# Reading a nanobody interface on an acyl carrier protein

A tryptophan is the landmark of this site on a Streptomyces acyl carrier protein, and the binder facing it is a nanobody. All structures and outcomes here are model predictions, unverified by experiment.

Target: MASDREELLTQLTEFVQERLLSEPDPQGLAPDTPLLEWGILTSMNTAQLLTYIRDELGTNIPPTELTGTNFQNLDSITDLVLTLR

Starting nanobody: QVQLQESGGGLVQSGGSLRLSCAASRNILSLNAMGWYRQAPGNQRELVASIARSGSTFYVDSVKGRFTISRDIAENTVYLQMNSLNPEDTAVYYCKGIMRRGDKAVSYWGKGTQVTVSS

Computed backbone of the complex, before any changes:
């Protein structure tokens, strides 16, 4: 549902703000911000995100879904998690 | 620490063009990405365009075909060429840079430059 997606997007956005940025940047992080191309999300810190999604959001992302397209931005990550629920 | 200085804003008639510049205090290839944001009165700041270290560019739909982001590595400067301007493009335009420091990213913001498009 739209409210479920909005809640999930909010939770993922807060994770990026709190764990992947040295200081919160509320004006500089939007759902379409290119996380991979900007180096906010890297192969090294993707594990933190996957652990969060598994432990706090209840979704286990299979290795076949760990693609640049799926992890490009918060929108794509949110959509992936929704499809795997 | 990175300092970013915007220039090139001003008043322009609808249909006109402006080129914004953002000079960085260090080699722009040391930044993972640089970009332009804008904020109109009463609105949230929004991304307009960005360029990654690789040279890959990103544009929001409202500016595609009208705005072009580019860089001059030797001058440590990123540009935003804005064509076919309309009054809805009126905003303060901010330069942003982002750099990885360890396992986290750090954002740097310029002070902004006003762009006003008259009808």
């Amino acid at each position: 549902m739209a409210s479920d997606r909005e809640e999930l997007l909010t939770q993922l956005t807060e994770f990026v703000q709190e764990r992947l940025l040295s200081e919160p940047d509320p004006q500089g992080l939007a759902p379409d911000t290119p996380l991979l191309e900007w180096g906010i999300l890297t192969s090294m810190n993707t594990a933190q995100l996957l652990t969060y999604i598994r432990d706090e959001l209840g979704t286990n992302i299979p290795p076949t879904e760990l693609t640049g397209t799926n992890f490009q931005n918060l929108d794509s990550i949110t959509d992936l998690v929704l499809t795997l629920r | 620490q990175v300092q970013l200085q915007e220039s090139g804003g001003g008043l322009v008639q609808s249909g006109g063009s402006l080129r914004l510049s953002c000079a960085a205090s260090r080699n722009i290839l040391s930044l993972n990405a640089m970009g332009w944001y804008r904020q109109a009165p009463g609105n949230q700041r929004e991304l307009v365009a960005s360029i990654a270290r690789s040279g890959s560019t990103f544009y929001v739909d409202s500016v595609k075909g009208r705005f072009t982001i580019s860089r001059d590595i030797a001058e440590n400067t990123v540009y935003l060429q804005m064509n076919s301007l309309n009054p809805e493009d009126t905003a303060v335009y901010y330069c942003k840079g982002i750099m990885r420091r360890g396992d986290k990213a750090v954002s740097y913001w310029g002070k902004g430059t006003q762009v006003t498009v008259s009808s």

Numbering runs sequentially along each chain, without an antibody scheme. Initially, binder Ala33, Tyr37, Leu47, Ser50, Lys96 and Ile98 surround target Trp38, while Lys96, Ser107 and Trp109 bond to target Asp25. Every replacement is in the binder, and each variant is compared with the reference, the best design so far.

## CDR3 and the supporting framework

Is Arg100→Lys, in CDR3, predicted to bind more strongly or more weakly than the reference?

Result: More weakly. Arginine touches target Gly39 and Thr42 and hydrogen-bonds to the Gly39 backbone. The shorter lysine keeps only Thr42, and a new bond from binder Asp103 to target Asn45 apparently does not compensate.

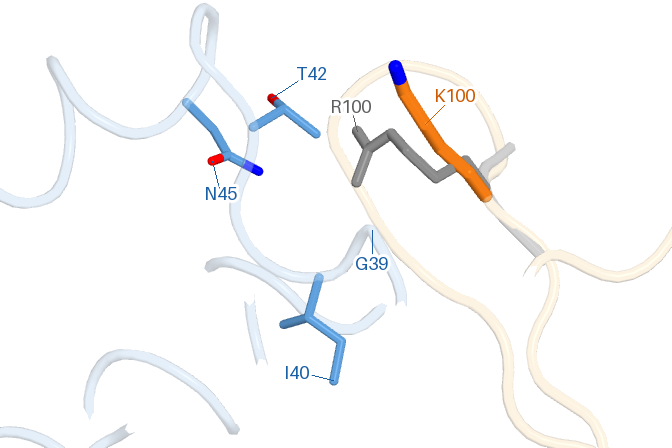
Arg100→Lys near target Gly39 and Thr42, with the old side chain gray, the new one orange and target residues blue. Each close-up shows one of several predicted models, with close polar atoms joined by dashes; only those that persist from model to model count as bonds in the text.

Would Ile98→Thr, in CDR3, be worth keeping?

Result: Yes, predicted binding improves, and this becomes the reference. Isoleucine rests against target Trp38 and Ile40. Threonine gives up Ile40 but adds a hydrogen bond to the Trp38 backbone, probably a good use of its hydroxyl. Binder Asp103 gains bonds to target Asn45 and Gln48, although binder Leu47 loses its contact with Trp38 and Ser50 its bond there.

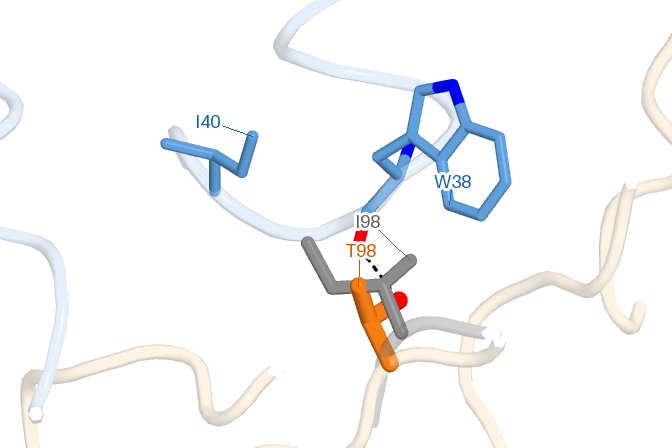
Ile98→Thr beside target Trp38 and Ile40.

What is the expected outcome of Ala105→Ile, in CDR3?

Result: Likely impaired binding. Both residues pair their backbone with target Leu20 and Ser22 and touch Ile40; isoleucine also reaches Gly39. Binder Arg100 leaves target Thr42 and Asp103 loses its bonds, suggesting crowding in this version of the loop.

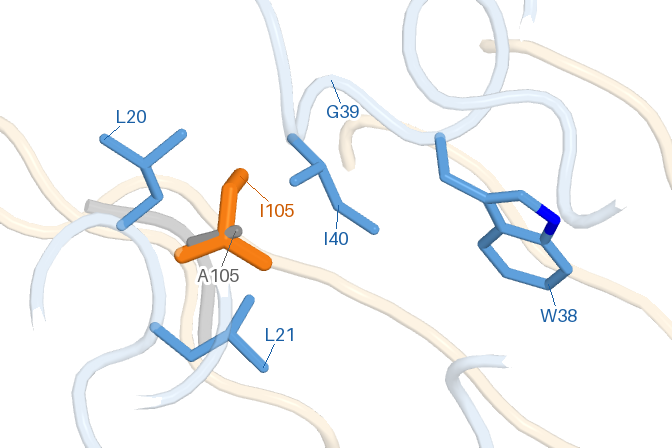
Ala105→Ile among target Leu20, Leu21, Gly39 and Ile40.

Do Phe58→Val/Lys104→Trp, in CDR2 and CDR3, make a stronger or weaker predicted binder?

Result: Far weaker. In the reference, Phe58 covers target Pro34 and Lys104 lies along target Arg19 to Ser22. The variant has no reliable placement, and the lost ring cannot be separated from the lost charge or added bulk.

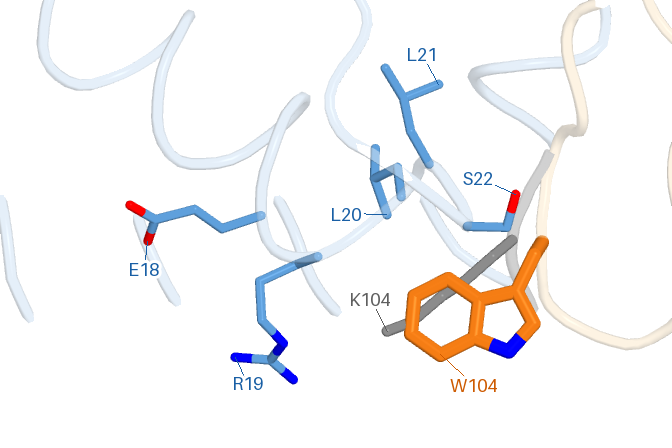
Lys104→Trp along target Glu18 to Ser22.

Would Arg101→Ser, in CDR3, be worth adopting?

Result: Not especially; predicted binding barely changes, and arginine stays. Either residue only grazes target Ser22, so length and charge seem unimportant here.

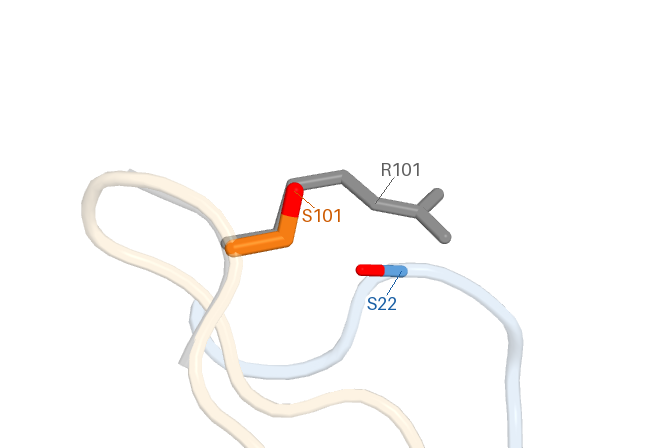
Arg101→Ser near target Ser22.

## Around the tryptophan and along its flanks

What outcome is expected from Ala33→Pro, in CDR1?

Result: Likely severe impairment. Alanine sits against target Trp38, whereas the proline variant finds no dependable pose. Proline's ring may crowd the tryptophan or distort the binder's backbone.

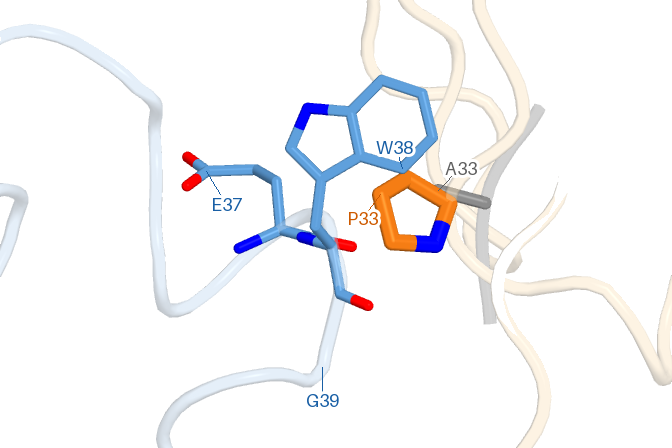
Ala33→Pro, overlaid on the reference pose, near target Glu37, Trp38 and Gly39.

Is Asn32→Gln/Ala33→Met, in CDR1, modelled as stronger or weaker?

Result: Far weaker. The original residues touch target Gly39 and Trp38 respectively. With both lengthened, the model cannot place the binder with confidence. A shortage of room is plausible, though neither replacement is isolated.

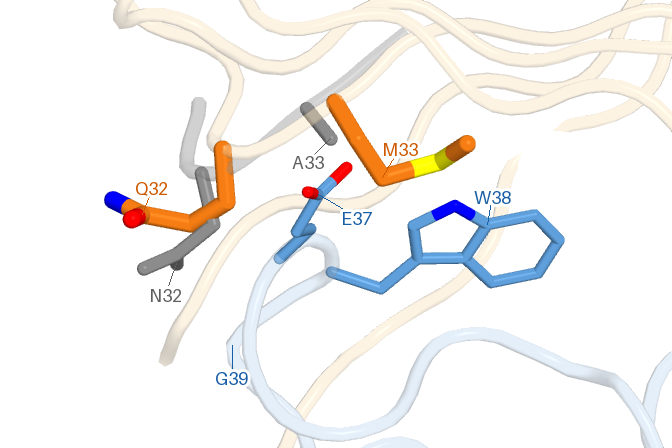
Asn32→Gln/Ala33→Met facing target Glu37, Trp38 and Gly39.

Would Ala52→Asn/Arg100→Thr, in CDR2 and CDR3, be worth keeping?

Result: Yes, expected binding improves, and both enter the reference. Alanine hardly reaches target Glu37, but asparagine's amide hydrogen-bonds to it. Threonine gives up arginine's contacts with target Gly39 and Thr42 and makes no lasting ones. Those contacts are thus dispensable in this combination, but neither replacement can take the credit alone.

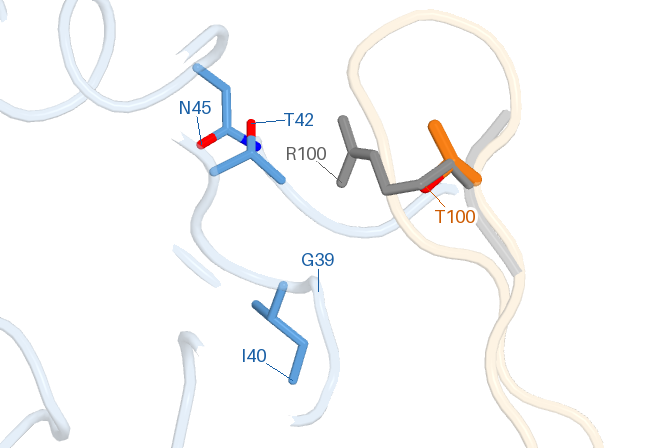
Arg100→Thr near target Gly39, Ile40, Thr42 and Asn45.

What is the expected effect of Ala105→Pro, in CDR3?

Result: Likely impaired binding. Proline keeps the backbone bond to target Ser22 and trades Ile40 for Leu21, but the bond to Leu20 disappears, probably because proline has no backbone NH to donate. Binder Asp103 also loses its bonds, while Lys104 gains one to the backbone of target Arg19.

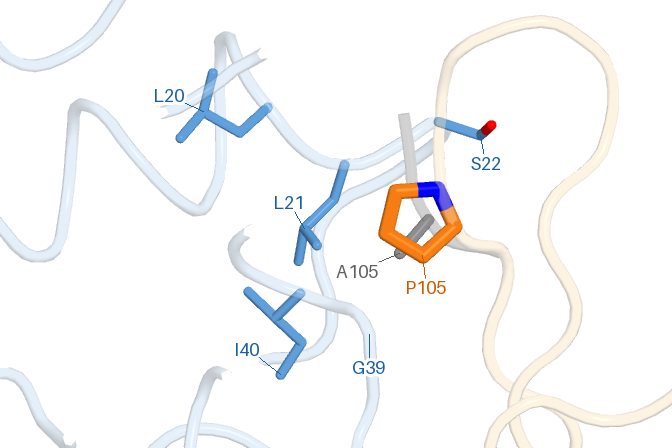
Ala105→Pro beside target Leu20, Leu21, Ser22 and Ile40.

Is Phe58→Tyr, in CDR2, a stronger or weaker predicted binder?

Result: Neither; it is on par with the reference, which keeps phenylalanine. Both rings lie against target Pro34, and the added hydroxyl finds no partner on the target.

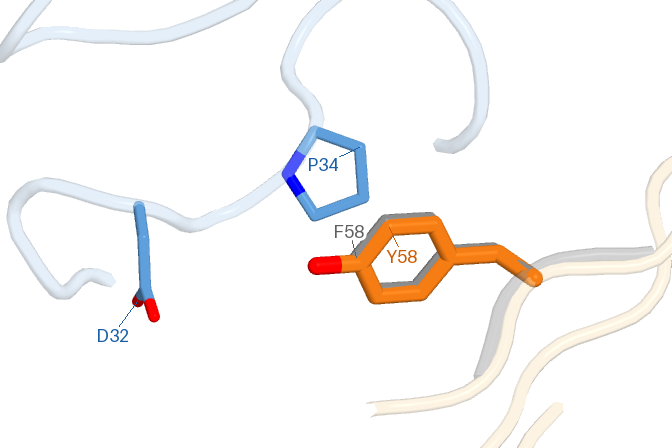
Phe58→Tyr near target Asp32 and Pro34.

Would Lys104→Glu, in CDR3, be worth adopting?

Result: No, predicted binding declines sharply. Lysine runs along target Leu20, Leu21 and Ser22; with glutamate, no trustworthy pose emerges. A negative charge may be unwelcome near target Glu18 and the backbone carbonyls, and the earlier tryptophan variant also lacked the positive charge.

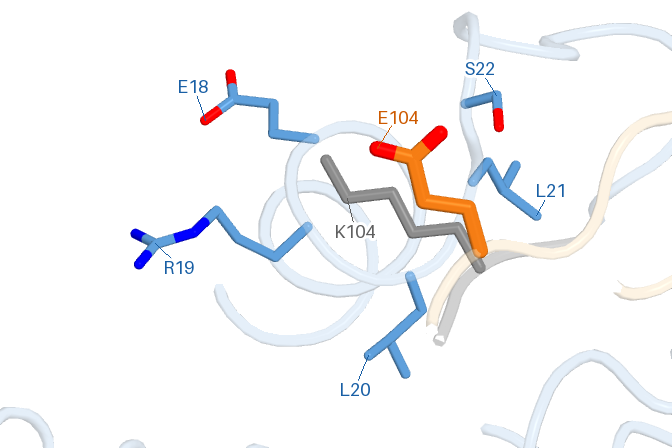
Lys104→Glu, overlaid on the reference pose, along target Glu18 to Ser22.

What outcome is expected from Asn52→Tyr/Thr98→Phe, in CDR2 and CDR3?

Result: Likely severe impairment. Tyrosine leans on target Glu37 and Trp38, and phenylalanine on Leu21, Trp38, Gly39 and Ile40. Yet the hydrogen bonds from both positions vanish, as do those of binder Asp103. Broader greasy contact seems a poor exchange, though either ring could be responsible.

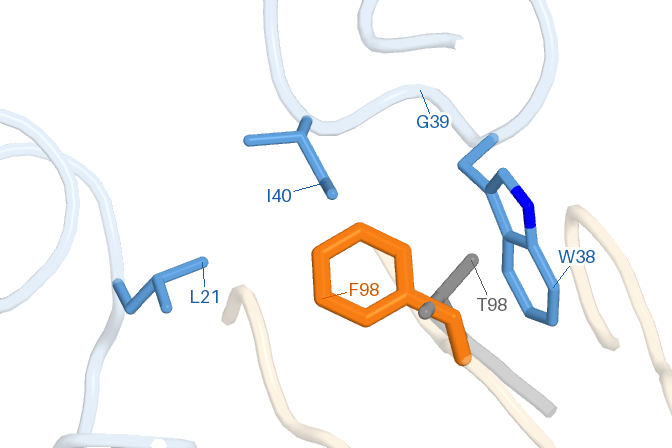
Thr98→Phe among target Leu21, Trp38, Gly39 and Ile40.

## The CDR3 strands and their neighbors

Does Thr98→Ile/Ala105→Leu, in CDR3, strengthen or weaken modelled binding?

Result: It weakens it greatly, leaving the pose uncertain. Restoring isoleucine removes the hydroxyl that bonds to target Trp38, while leucine adds bulk where alanine meets target Ile40. The two larger side chains may compete for space.

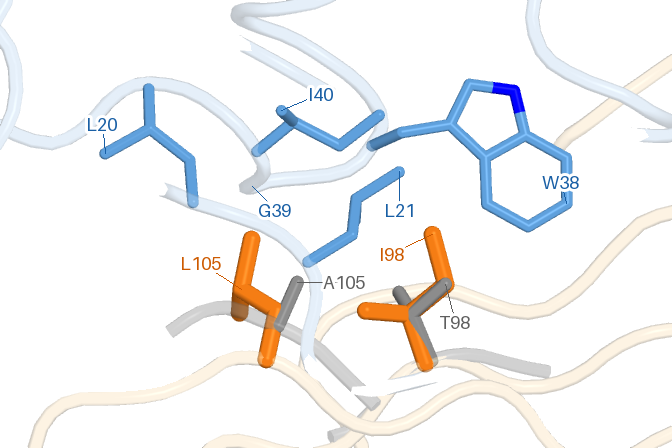
Thr98→Ile/Ala105→Leu near target Leu21, Trp38 and Ile40.

Would Gly97→Tyr/Ser107→Ile, in CDR3, be worth keeping?

Result: No, expected binding declines. Glycine only skims target Trp38, and tyrosine makes no stable contact. Isoleucine touches target Leu21 and Asp25 but cannot reproduce serine's hydrogen bond to the aspartate, a plausible cost that this pair does not isolate. Binder Phe58 also leaves target Pro34.

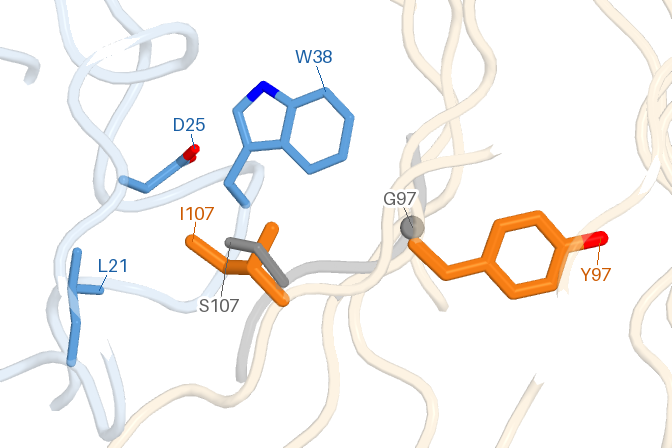
Gly97→Tyr/Ser107→Ile near target Leu21, Asp25 and Trp38.

What is the expected outcome of Gly35→Trp/Asn52→Lys, in CDR1 and CDR2?

Result: Likely severe impairment, with no convincing placement. Glycine just brushes target Trp38, so a large ring may not fit there. Lysine replaces the amide bonded to target Glu37; although its charge could suit that acid, its own effect is unknown.

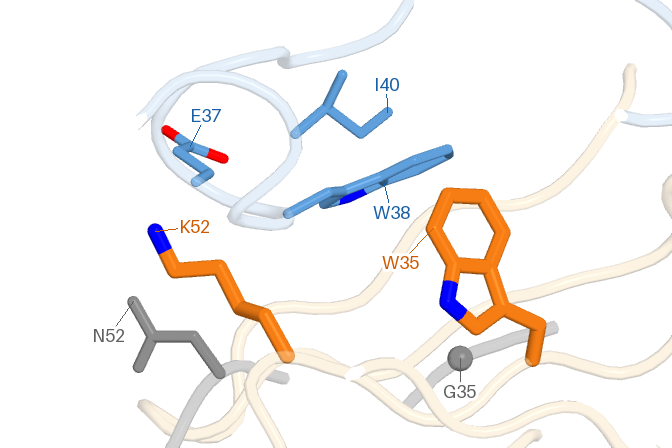
Gly35→Trp/Asn52→Lys near target Glu37, Trp38 and Ile40.

Is Ala33→Ile, in CDR1, predicted to be stronger or weaker?

Result: Far weaker. Isoleucine still meets target Trp38, but neighboring binder Asn32 loses target Gly39. That small change hardly explains so large a drop, although the proline and methionine variants also suggest that space is tight.

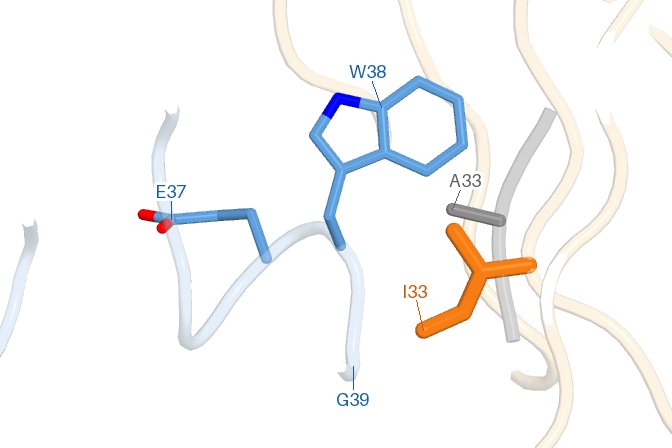
Ala33→Ile facing target Glu37, Trp38 and Gly39.

Would Ala105→Ile, in CDR3, be worth adopting in the current reference?

Result: Yes, predicted binding improves, and it is kept. Isoleucine preserves the backbone bonds to target Leu20 and Ser22 and adds hydrophobic contact with Leu21 alongside Ile40. Binder Asn32 and Lys104 gain bonds to the backbones of target Gly39 and Arg19, while Asp103 again loses its bonds. This replacement fared worse before Ala52→Asn/Arg100→Thr, so the smaller residue 100 may have freed room for it.

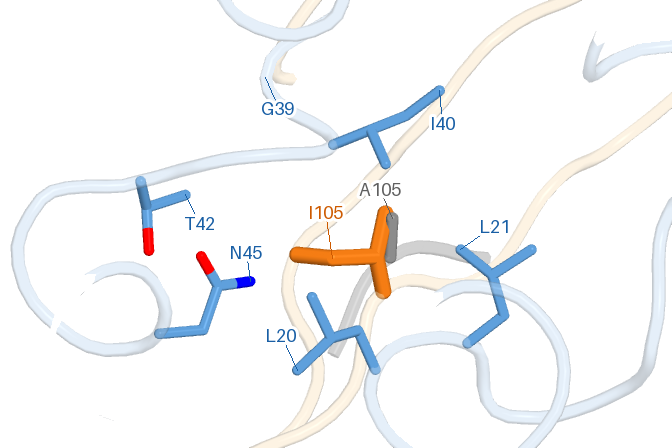
Ala105→Ile among target Leu20, Leu21, Gly39 and Ile40.

## What the target asks of a binder

The best design carries Ala52→Asn/Ile98→Thr/Arg100→Thr/Ala105→Ile. It is predicted to bind far better than the start, with a confidently modelled interface.

Final nanobody: QVQLQESGGGLVQSGGSLRLSCAASRNILSLNAMGWYRQAPGNQRELVASINRSGSTFYVDSVKGRFTISRDIAENTVYLQMNSLNPEDTAVYYCKGTMTRGDKIVSYWGKGTQVTVSS

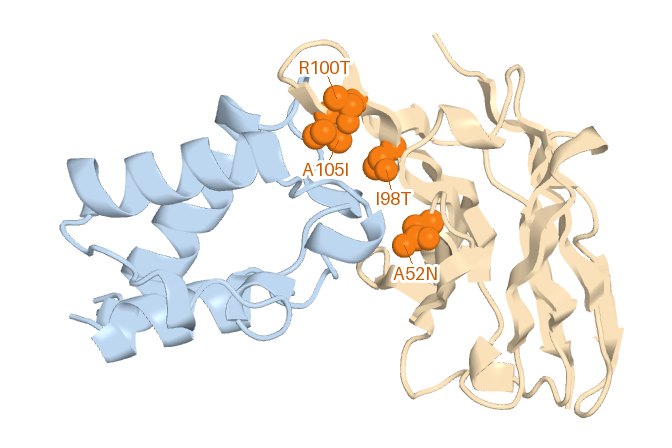
The final complex, with the target pale blue, the binder pale orange and side chains that differ from the start as orange spheres.

The predictions favor a close fit around target Trp38: a small Ala33, a Thr98 that bonds to the target backbone, and support from binder Tyr37, Leu47 and Ser50. Target Asp25 is held by the positive Lys96 and the hydrogen-bond donors Ser107 and Trp109, and target Pro34 accepts either aromatic ring tried at binder position 58.

Along target Arg19 to Ser22, they favor lysine at binder position 104 and intact backbone pairing at 105, where isoleucine helps once Asn52 and Thr100 are present. That pair is supported only jointly, and the bond from Asn52 to target Glu37 is not evident in the final model.

The predictions disfavor anything larger than alanine at 33, glutamate at 104, proline at 105, and combinations that exchange the polar residues at 52, 98 or 107 for hydrophobic bulk.